# Design review: a nanobody against a bacterial DUF1963 protein

The target is a bacterial DUF1963 domain-containing protein, and the chain shown may be just one domain of it. Its site combines a helical face, neighbouring strands and nearby loops.

Target sequence: MSEHLLHFIPETLSYVPDAEQQQAAEQYLSEWMAADDIMHQADPDIIFWSGSENFRYPLCPVCRKPVSGTWWGAQMNAIFAVTGEERISAALAPRNTPCCGAPAVIPDMDYDETGGLACYGLTVRYNNSFIVCMDNGRDEIISRVSECLGTPVRLVWEWI

Starting nanobody: QLQLVESGGGLVQPGGSLRLSCEASGFTFSDAMMYWYRQAPGKQRELVAFILNDGTTRYADSVKGRFTISRDNAKNTVYLQMNSLRPEDTAIYYCAKPASPYSRVNLYWGKGTPVTVSS

Structure prediction before any mutation:
């Protein structure tokens, strides 16, 4: 089964918008995107919002090459070995990349919109018409969704 | 094709034990993070435990100290040892694999194995 999903996730790991904020964002996207499937998910802990088949390892902040998947997986295992506030602290702890020894904060790395960490996500199942809308109004759409949810958001493009 | 097949459920008295198994195929099991979920009648599915590819485990507060998740990578199998069972543990238990590690957004599910705890 092939699906193309776009996740809007808060930049602040633990942020979860209230029901009115979620409704406002859903109504905005509904009116603009003609998307039939808009979904909200909140988890009590940070989870990884993955691009799945689109996922690419994030870039080292110094050399701008993708980090080792073995290294990235080890950092993610350390983060997910704890829960609650400890997971947030573990996620925000700097970790040195193996290529350059550069300090990196895993949620803040450059995933080229193929991954991110957050408790909450607003998901749109998208089609070609949605892509045309995004290509023509990307910054406005991001700004309006951020305004509705009360937080700056990042995008994660998932293919499954 | 990805398959998850649970077994080991049944009827047990309070205080008893059961061991659930989930045999996996269609993916590289040793790289995968694996979950156990359960769903009681009329309730949403809830996470019971997970195990990372390196063997690290975590549990829901309601089962901590009573349940143990484990894996055998040679057999492509994840287990849930359930001890000191209570009537509130009555549920259908599902093995699950996230489409991507560390995610709970897109899960592949087994068919489930029912567990009834009743005197």
């Amino acid at each position: 089964m092939s699906e193309h999903l776009l996740h809007f996730i808060p930049e602040t790991l633990s942020y979860v918008p209230d029901a009115e904020q979620q409704q406002a964002a859903e109504q905005y996207l509904s009116e603009w995107m003609a998307a039939d499937d808009i979904m909200h998910q909140a988890d009590p802990d940070i989870i990884f919002w993955s691009g799945s088949e689109n996922f690419r390892y994030p870039l080292c902040p110094v050399c701008r090459k993708p980090v080792s998947g073995t290294w990235w997986g080890a950092q993610m295992n350390a983060i997910f070995a704890v829960t609650g506030e400890e997971r947030i602290s573990a996620a925000l702890a700097p970790r040195n990349t193996p290529c350059c020894g550069a300090p990196a904060v895993i949620p803040d790395m450059d995933y080229d919109e193929t991954g991110g960490l957050a408790c909450y996500g607003l998901t749109v199942r998208y089609n070609n018409s949605f892509i045309v809308c995004m290509d023509n109004g990307r910054d406005e759409i991001i700004s309006r969704v951020s305004e509705c949810l009360g937080t700056p958001v990042r995008l994660v493009w998932e293919w499954i | 094709q990805l398959q998850l097949v649970e077994s080991g459920g049944g009827l047990v008295q309070p205080g008893g034990s059961l061991r659930l198994s989930c045999e996996a195929s269609g993916f590289t099991f040793s790289d995968a993070m694996m979950y156990w979920y359960r769903q009681a009648p009329g309730k949403q599915r809830e996470l019971v435990a997970f195990i990372l590819n390196d063997g690290t485990t975590r549990y829901a507060d309601s089962v901590k100290g009573r349940f143990t998740i484990s894996r055998d990578n040679a057999k492509n199998t994840v287990y849930l040892q359930m001890n000191s069972l209570r009537p509130e543990d009555t549920a259908i238990y599902y093995c699950a694999k996230p489409a991507s590690p560390y995610s709970r957004v897109n899960l592949y599910w087994g068919k489930g194995t029912p567990v009834t705890v009743s005197s």

All structures and outcomes here are computed predictions, with nothing measured in a laboratory. Numbering runs sequentially along each chain and follows no antibody scheme. Each trial applies swaps to the parent sequence, meaning the best design so far.

At the start, the binder's CDR2 lies against target N77, F80 and A81 on the helical face. CDR3 runs along the target strand around F48, with binder Y102 reaching across to the helix.

## The interface across the CDRs

Trial 1 makes the swaps R58→F/A99→Q/V105→L, and predicted binding is greatly reduced. In the parent sequence, R58 in CDR2 hydrogen-bonds to the backbone of target A81. In CDR3, A99 grazes target S52, and V105 rests against target Q41 and W49. The variant cannot be placed reliably on the target, so its contacts are unknown. A phenyl ring cannot replace arginine's hydrogen bond, but any of the swaps could be responsible.

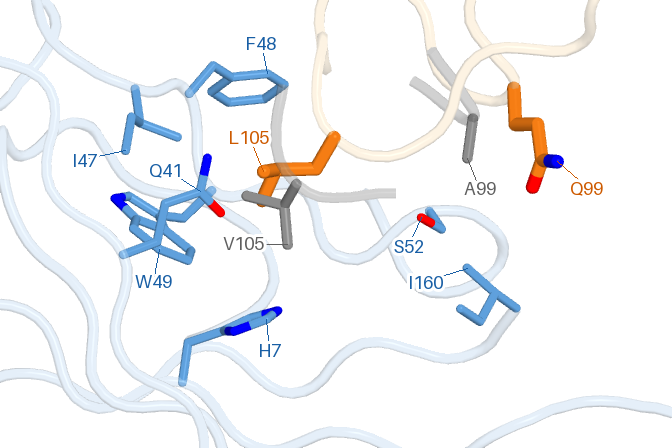
Binder V105→L and A99→Q near target Q41, W49 and S52, with old side chains gray, new ones orange and target residues blue. These views use one predicted model apiece and draw its polar contacts as dashes; a bond that most other predictions lack is treated as absent in the text.

Trial 2, M33→F/R58→N/N106→H, gives a large predicted gain and becomes the parent sequence. In CDR1, F33 brushes target N77 and F80, where methionine has no steady contact. The shorter, neutral N58 keeps the hydrogen bond to the backbone of target A81 without arginine's packing there. H106 keeps the bond to target E158, though it lacks asparagine's contact with I160. Elsewhere, binder F50 meets target T83, while binder D54 loses its packing against N77 and binder S100 its bond to S50. These contacts do not readily explain so large a gain.

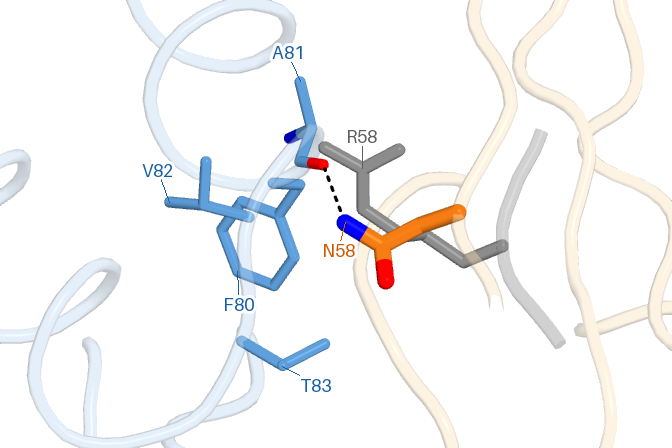
Binder R58→N beside target F80, A81, V82 and T83.

Trial 3 applies F33→M alone, and predicted binding is improved. The restored methionine gives up the ring's glancing contacts with target N77 and F80. Meanwhile, binder L52 regains its contact with F80, D54 its contact with N77, and S100 its bond to target S50, while binder F50 leaves T83. The ring may have kept the neighbouring loops from settling. The previous gain therefore appears to come from R58→N/N106→H, although their shares are not separated. This design, carrying just that pair, becomes the parent sequence.

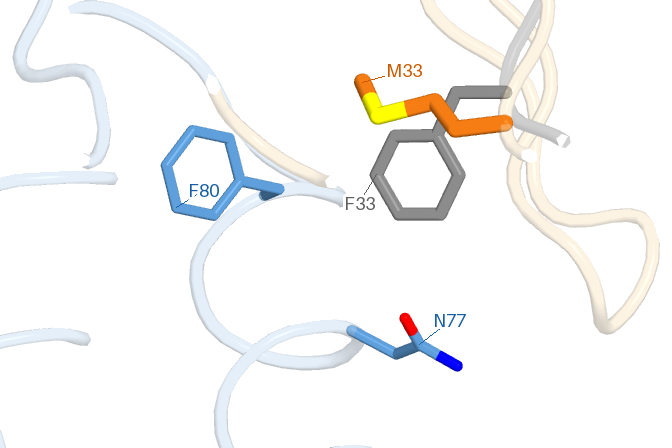
Binder F33→M near target N77 and F80.

## CDR3 between helix and strand

With T57→V/Y102→I/S103→Y, trial 4 shows a large predicted loss and is not carried forward. Binder T57 in CDR2 has no steady target contact, but Y102 has many. Its backbone pairs with that of target F48, its ring lies against W72, M76, N77 and F80, and it hydrogen-bonds to N77 and the backbone of G73. Binder S103 also bonds to the F48 backbone. No dependable complex emerges for the variant. Isoleucine lacks tyrosine's reach and hydroxyl, which is a plausible cause, though the added bulk at 103 could matter as much.

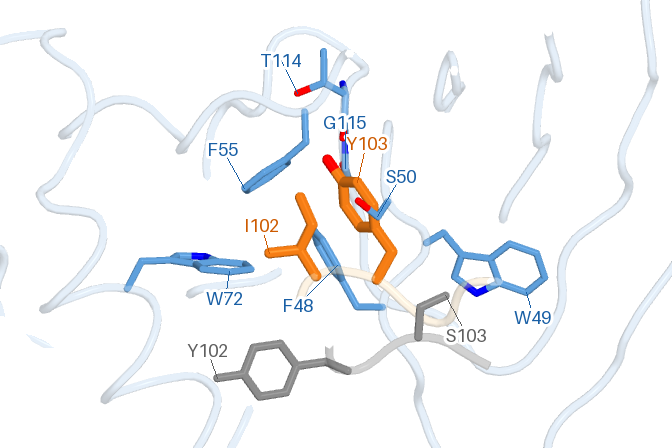
Binder Y102→I/S103→Y, overlaid on the parent sequence's pose, near target F48, W49, S50 and W72.

The swaps of trial 5, N58→W/Y102→L/S103→W, are expected to hurt severely, so the parent sequence stays. They replace the amide that bonds to target A81, the aromatic ring against the helix and the small hydroxyl beside target F48. The variant's position is too uncertain to give new contacts. Hydrophobic side chains seem a poor substitute for this set of polar interactions, but no single swap can be blamed.

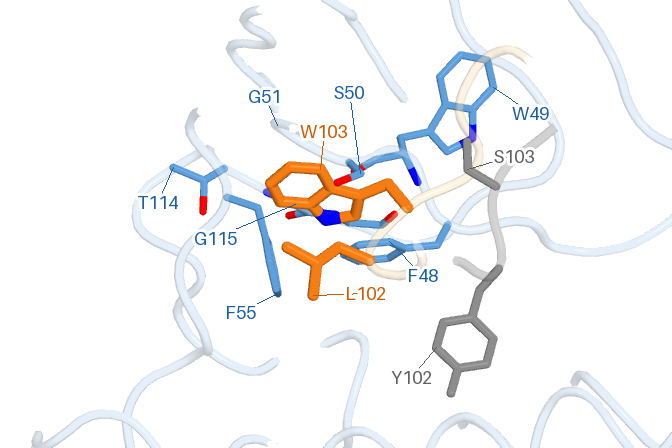
Binder Y102→L/S103→W, overlaid on the parent sequence's pose, near target F48, W49, S50 and F55.

## CDR2 at the end of the helix

Trial 6 tests N58→I, and predicted binding is reduced. Isoleucine sits against target A81, but its side chain cannot make asparagine's hydrogen bond to that backbone. Binder L52 also loses contact with target F80. Backbone carbonyls near a helix end often lack partners within the helix, which may be why a hydrogen-bond donor suits this spot.

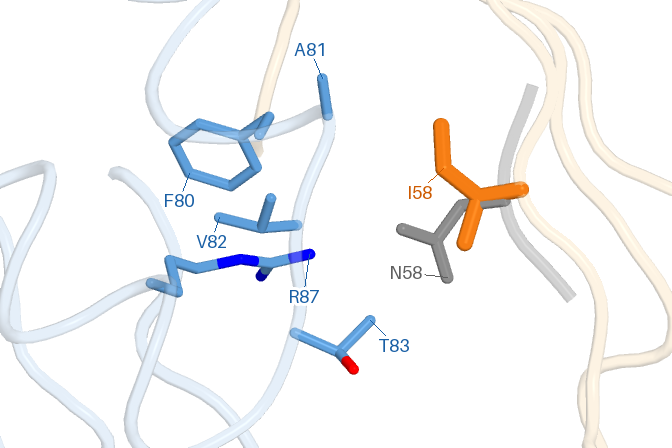
Binder N58→I near target F80, A81, T83 and R87.

In trial 7, N58→M brings a large predicted loss. Methionine touches target T83 in the adjoining loop, and the bond to A81 is gone. Binder F50 now meets target F80, while binder L52 and D54 lose their packing against F80 and N77, respectively. Both nonpolar swaps thus remove the same bond and disturb CDR2, suggesting that the bond helps position the loop. The parent sequence keeps N58.

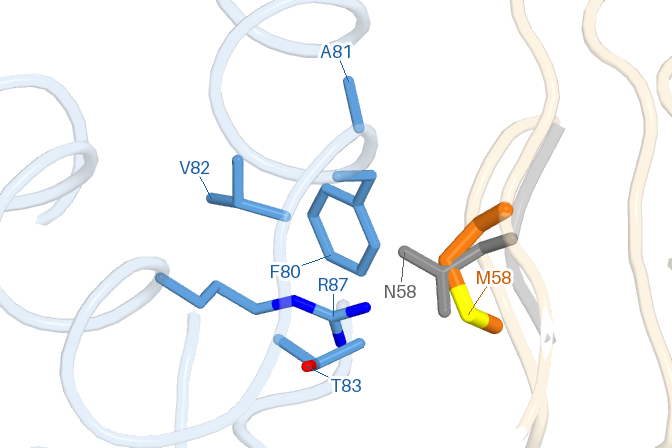
Binder N58→M near target F80, A81, V82 and T83.

## The helical face and the adjoining strands

Trial 8 combines L52→I/S103→T/V105→L, which sharply reduces predicted binding and is not kept. Each new residue preserves its predecessor's contacts: I52 lies against target N77 and F80, T103 bonds to the F48 backbone, and L105 touches W49 while adding I47. Binder F50 also gains contact with F80. The losses fall on neighbours, as binder S100 no longer bonds to target S52, nor the R104 backbone to target Q41. Even conservative changes in shape may shift CDR3 enough to break its hydrogen bonds.

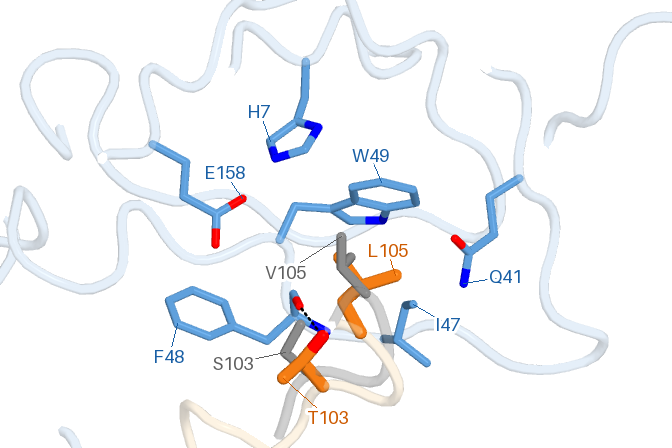
Binder V105→L and S103→T near target Q41, I47, F48 and W49.

Trial 9 makes the single CDR2 swap N53→D, and the predicted loss is large. Binder N53 hydrogen-bonds to target N77, whereas the aspartate variant has no reliable placement. Aspartate is almost the same size, but it is negatively charged and lacks the amide's donor group. Either difference could explain the result, and N53 is retained.

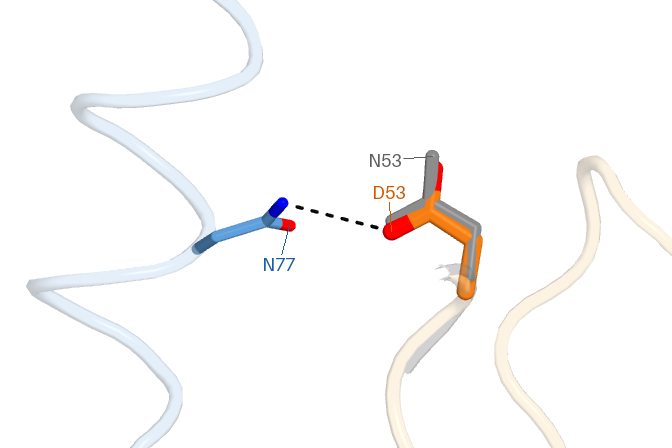
Binder N53→D beside target N77.

For trial 10, Y102→F/V105→F/H106→N, predicted binding falls steeply, and the parent sequence stands. Phenylalanine at 102 keeps the ring but lacks the hydroxyl that presumably bonds to target G73 and N77. F105 replaces the compact valine against target W49, and N106 reverts the histidine that contacts target E158 and I160. With no trustworthy model of the variant complex, these effects cannot be told apart.

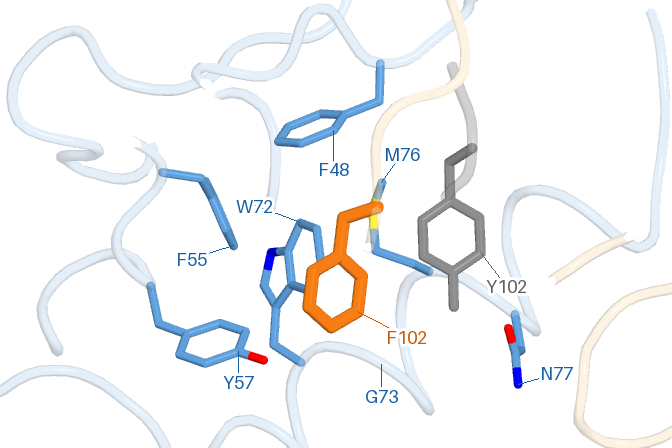
Binder Y102→F, overlaid on the parent sequence's pose, among target F48, W72, G73, M76 and N77.

Trial 11 introduces N53→S/Y102→F/H106→N, which is expected to hurt greatly and is set aside. In the parent sequence, both N53 and Y102 bond to target N77, and H106 bonds to target E158. The variant's contacts cannot be assigned. Weakening two partners of N77 at once is a plausible cause. However, Y102→F appears only alongside H106→N and another swap, so the hydroxyl's importance remains an inference.

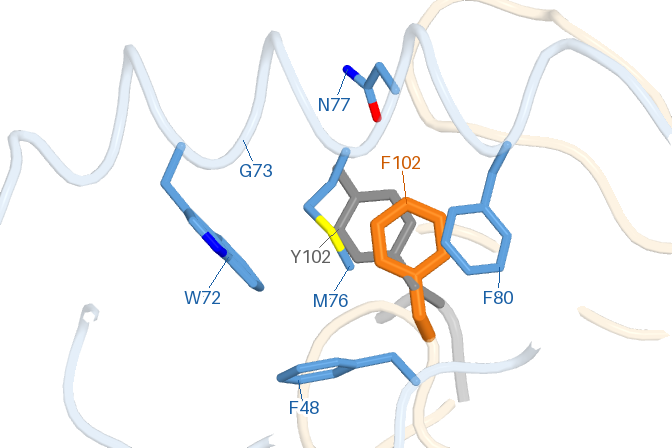
Binder Y102→F among target W72, G73, M76, N77 and F80.

Trial 12, N53→L/N58→V/R104→Q, produces a large predicted loss and leaves the parent sequence in place. The CDR2 swaps remove the amides that bond to target N77 and A81. In CDR3, R104 forms a salt bridge with target D43, lies against D43 and I47, and bonds through its backbone to Q41. Glutamine could keep a backbone bond but cannot supply the charge. No convincing arrangement is found for the variant, and the cost of each swap is unknown.

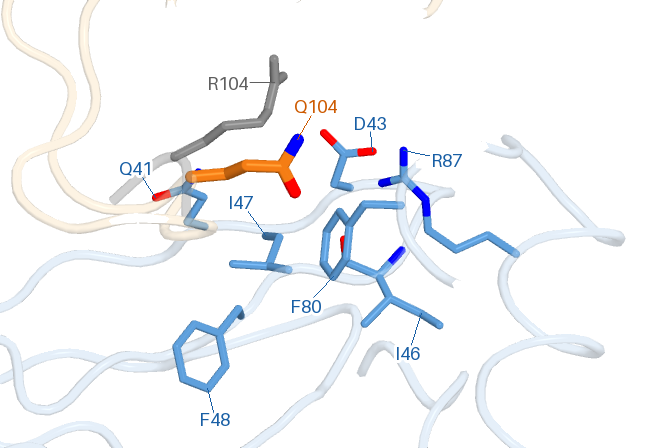
Binder R104→Q near target Q41, D43 and I47.

## CDR3 along the strand edge

Trial 13 isolates S103→Y, and predicted binding is greatly reduced. Serine bonds to the backbone of target F48, while the tyrosine variant cannot be positioned with confidence. A site so close to the target's main chain probably has room only for a small residue. This swap alone could account for the loss in trial 4, which therefore says little about Y102→I. S103 stays.

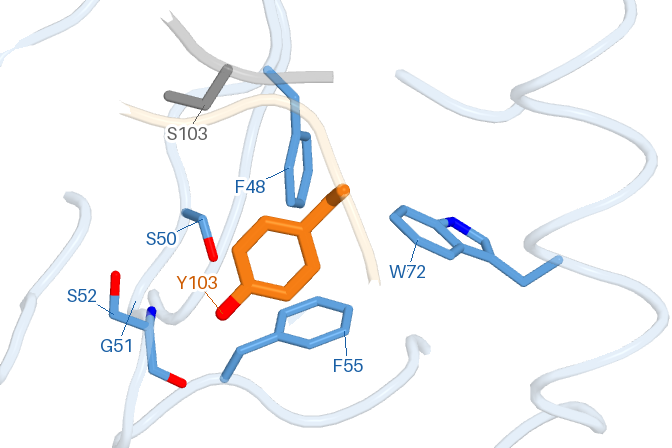
Binder S103→Y, overlaid on the parent sequence's pose, near target F48, S50, F55 and W72.

In trial 14, V105→P is expected to hurt substantially and is not adopted. Proline keeps valine's contact with target W49 and adds I47, and binder F50 meets target F80. However, the backbone bond from binder R104 to target Q41 disappears, as it does in trial 8 with leucine here. Valine favors an extended backbone and may hold its neighbour in line, whereas proline's ring constrains the chain differently.

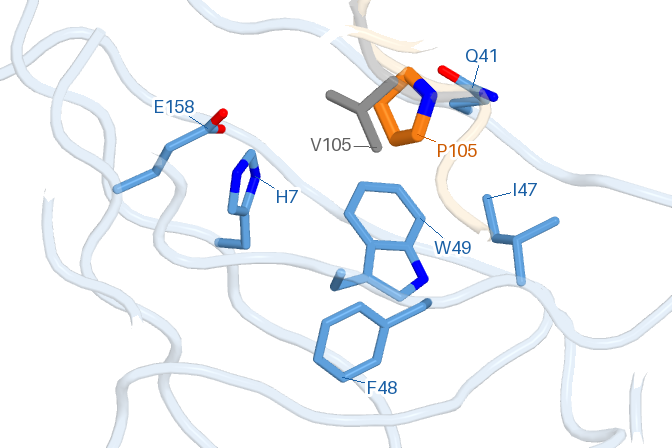
Binder V105→P near target Q41, I47, F48 and W49.

Trial 15 brings together F50→L/Y102→V/R104→Y, for a large predicted loss. Binder F50 in CDR2 only skims target F80 and R87 in the parent sequence, whereas Y102 bridges helix and strand and R104 pairs with target D43. The variant yields no reliable contacts. Losing the ring at 102 and the charge at 104 seems the likelier explanation, but neither is tested alone.

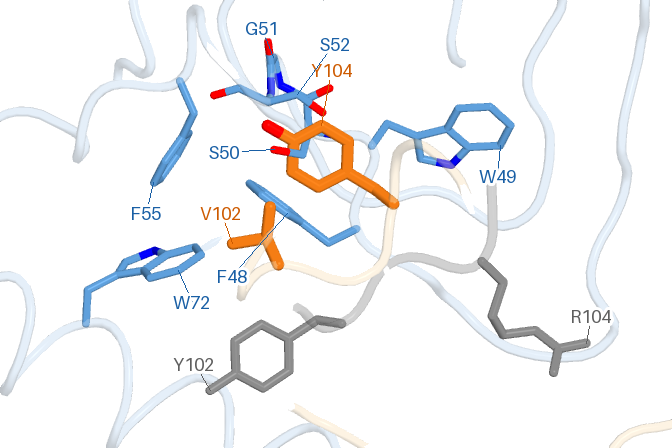
Binder R104→Y and Y102→V, overlaid on the parent sequence's pose, near target F48, W49, S50 and W72.

## The whole interface

The best design is that of trial 3, which differs from the start by R58→N/N106→H. Its predicted binding is greatly improved over the start, and its modelled interface is moderately confident.

Final nanobody: QLQLVESGGGLVQPGGSLRLSCEASGFTFSDAMMYWYRQAPGKQRELVAFILNDGTTNYADSVKGRFTISRDNAKNTVYLQMNSLRPEDTAIYYCAKPASPYSRVHLYWGKGTPVTVSS

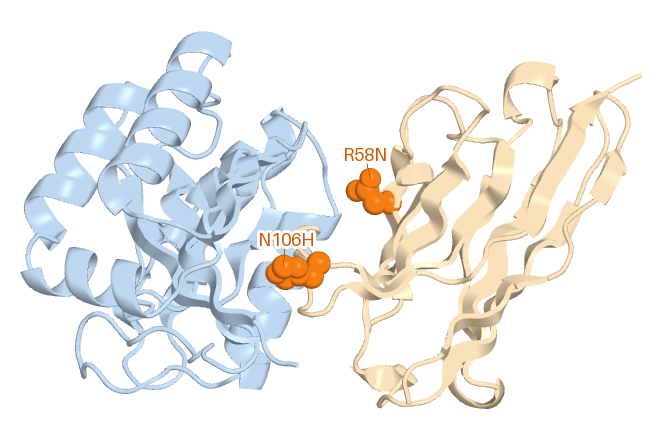
The final complex, with the target pale blue, the binder pale orange and the side chains from R58→N/N106→H as orange spheres.

On the helical face, the predictions favor neutral amides at binder positions 53 and 58, bonding to target N77 and the A81 backbone, with L52 against F80. Nearby, they prefer methionine to phenylalanine at binder position 33. In CDR3, they favor a small hydroxyl at 103 beside target F48 and a compact valine at 105 against W49. They also support tyrosine at 102 between helix and strand, arginine at 104 facing target D43, and histidine at 106 by target E158, although that evidence comes from combined swaps.

The predictions argue against aspartate at binder position 53, nonpolar side chains at 58, bulky rings at 103 and proline at 105. Across the site, they favor preserving hydrogen bonds, particularly those involving backbone, over trading them for more hydrophobic contact.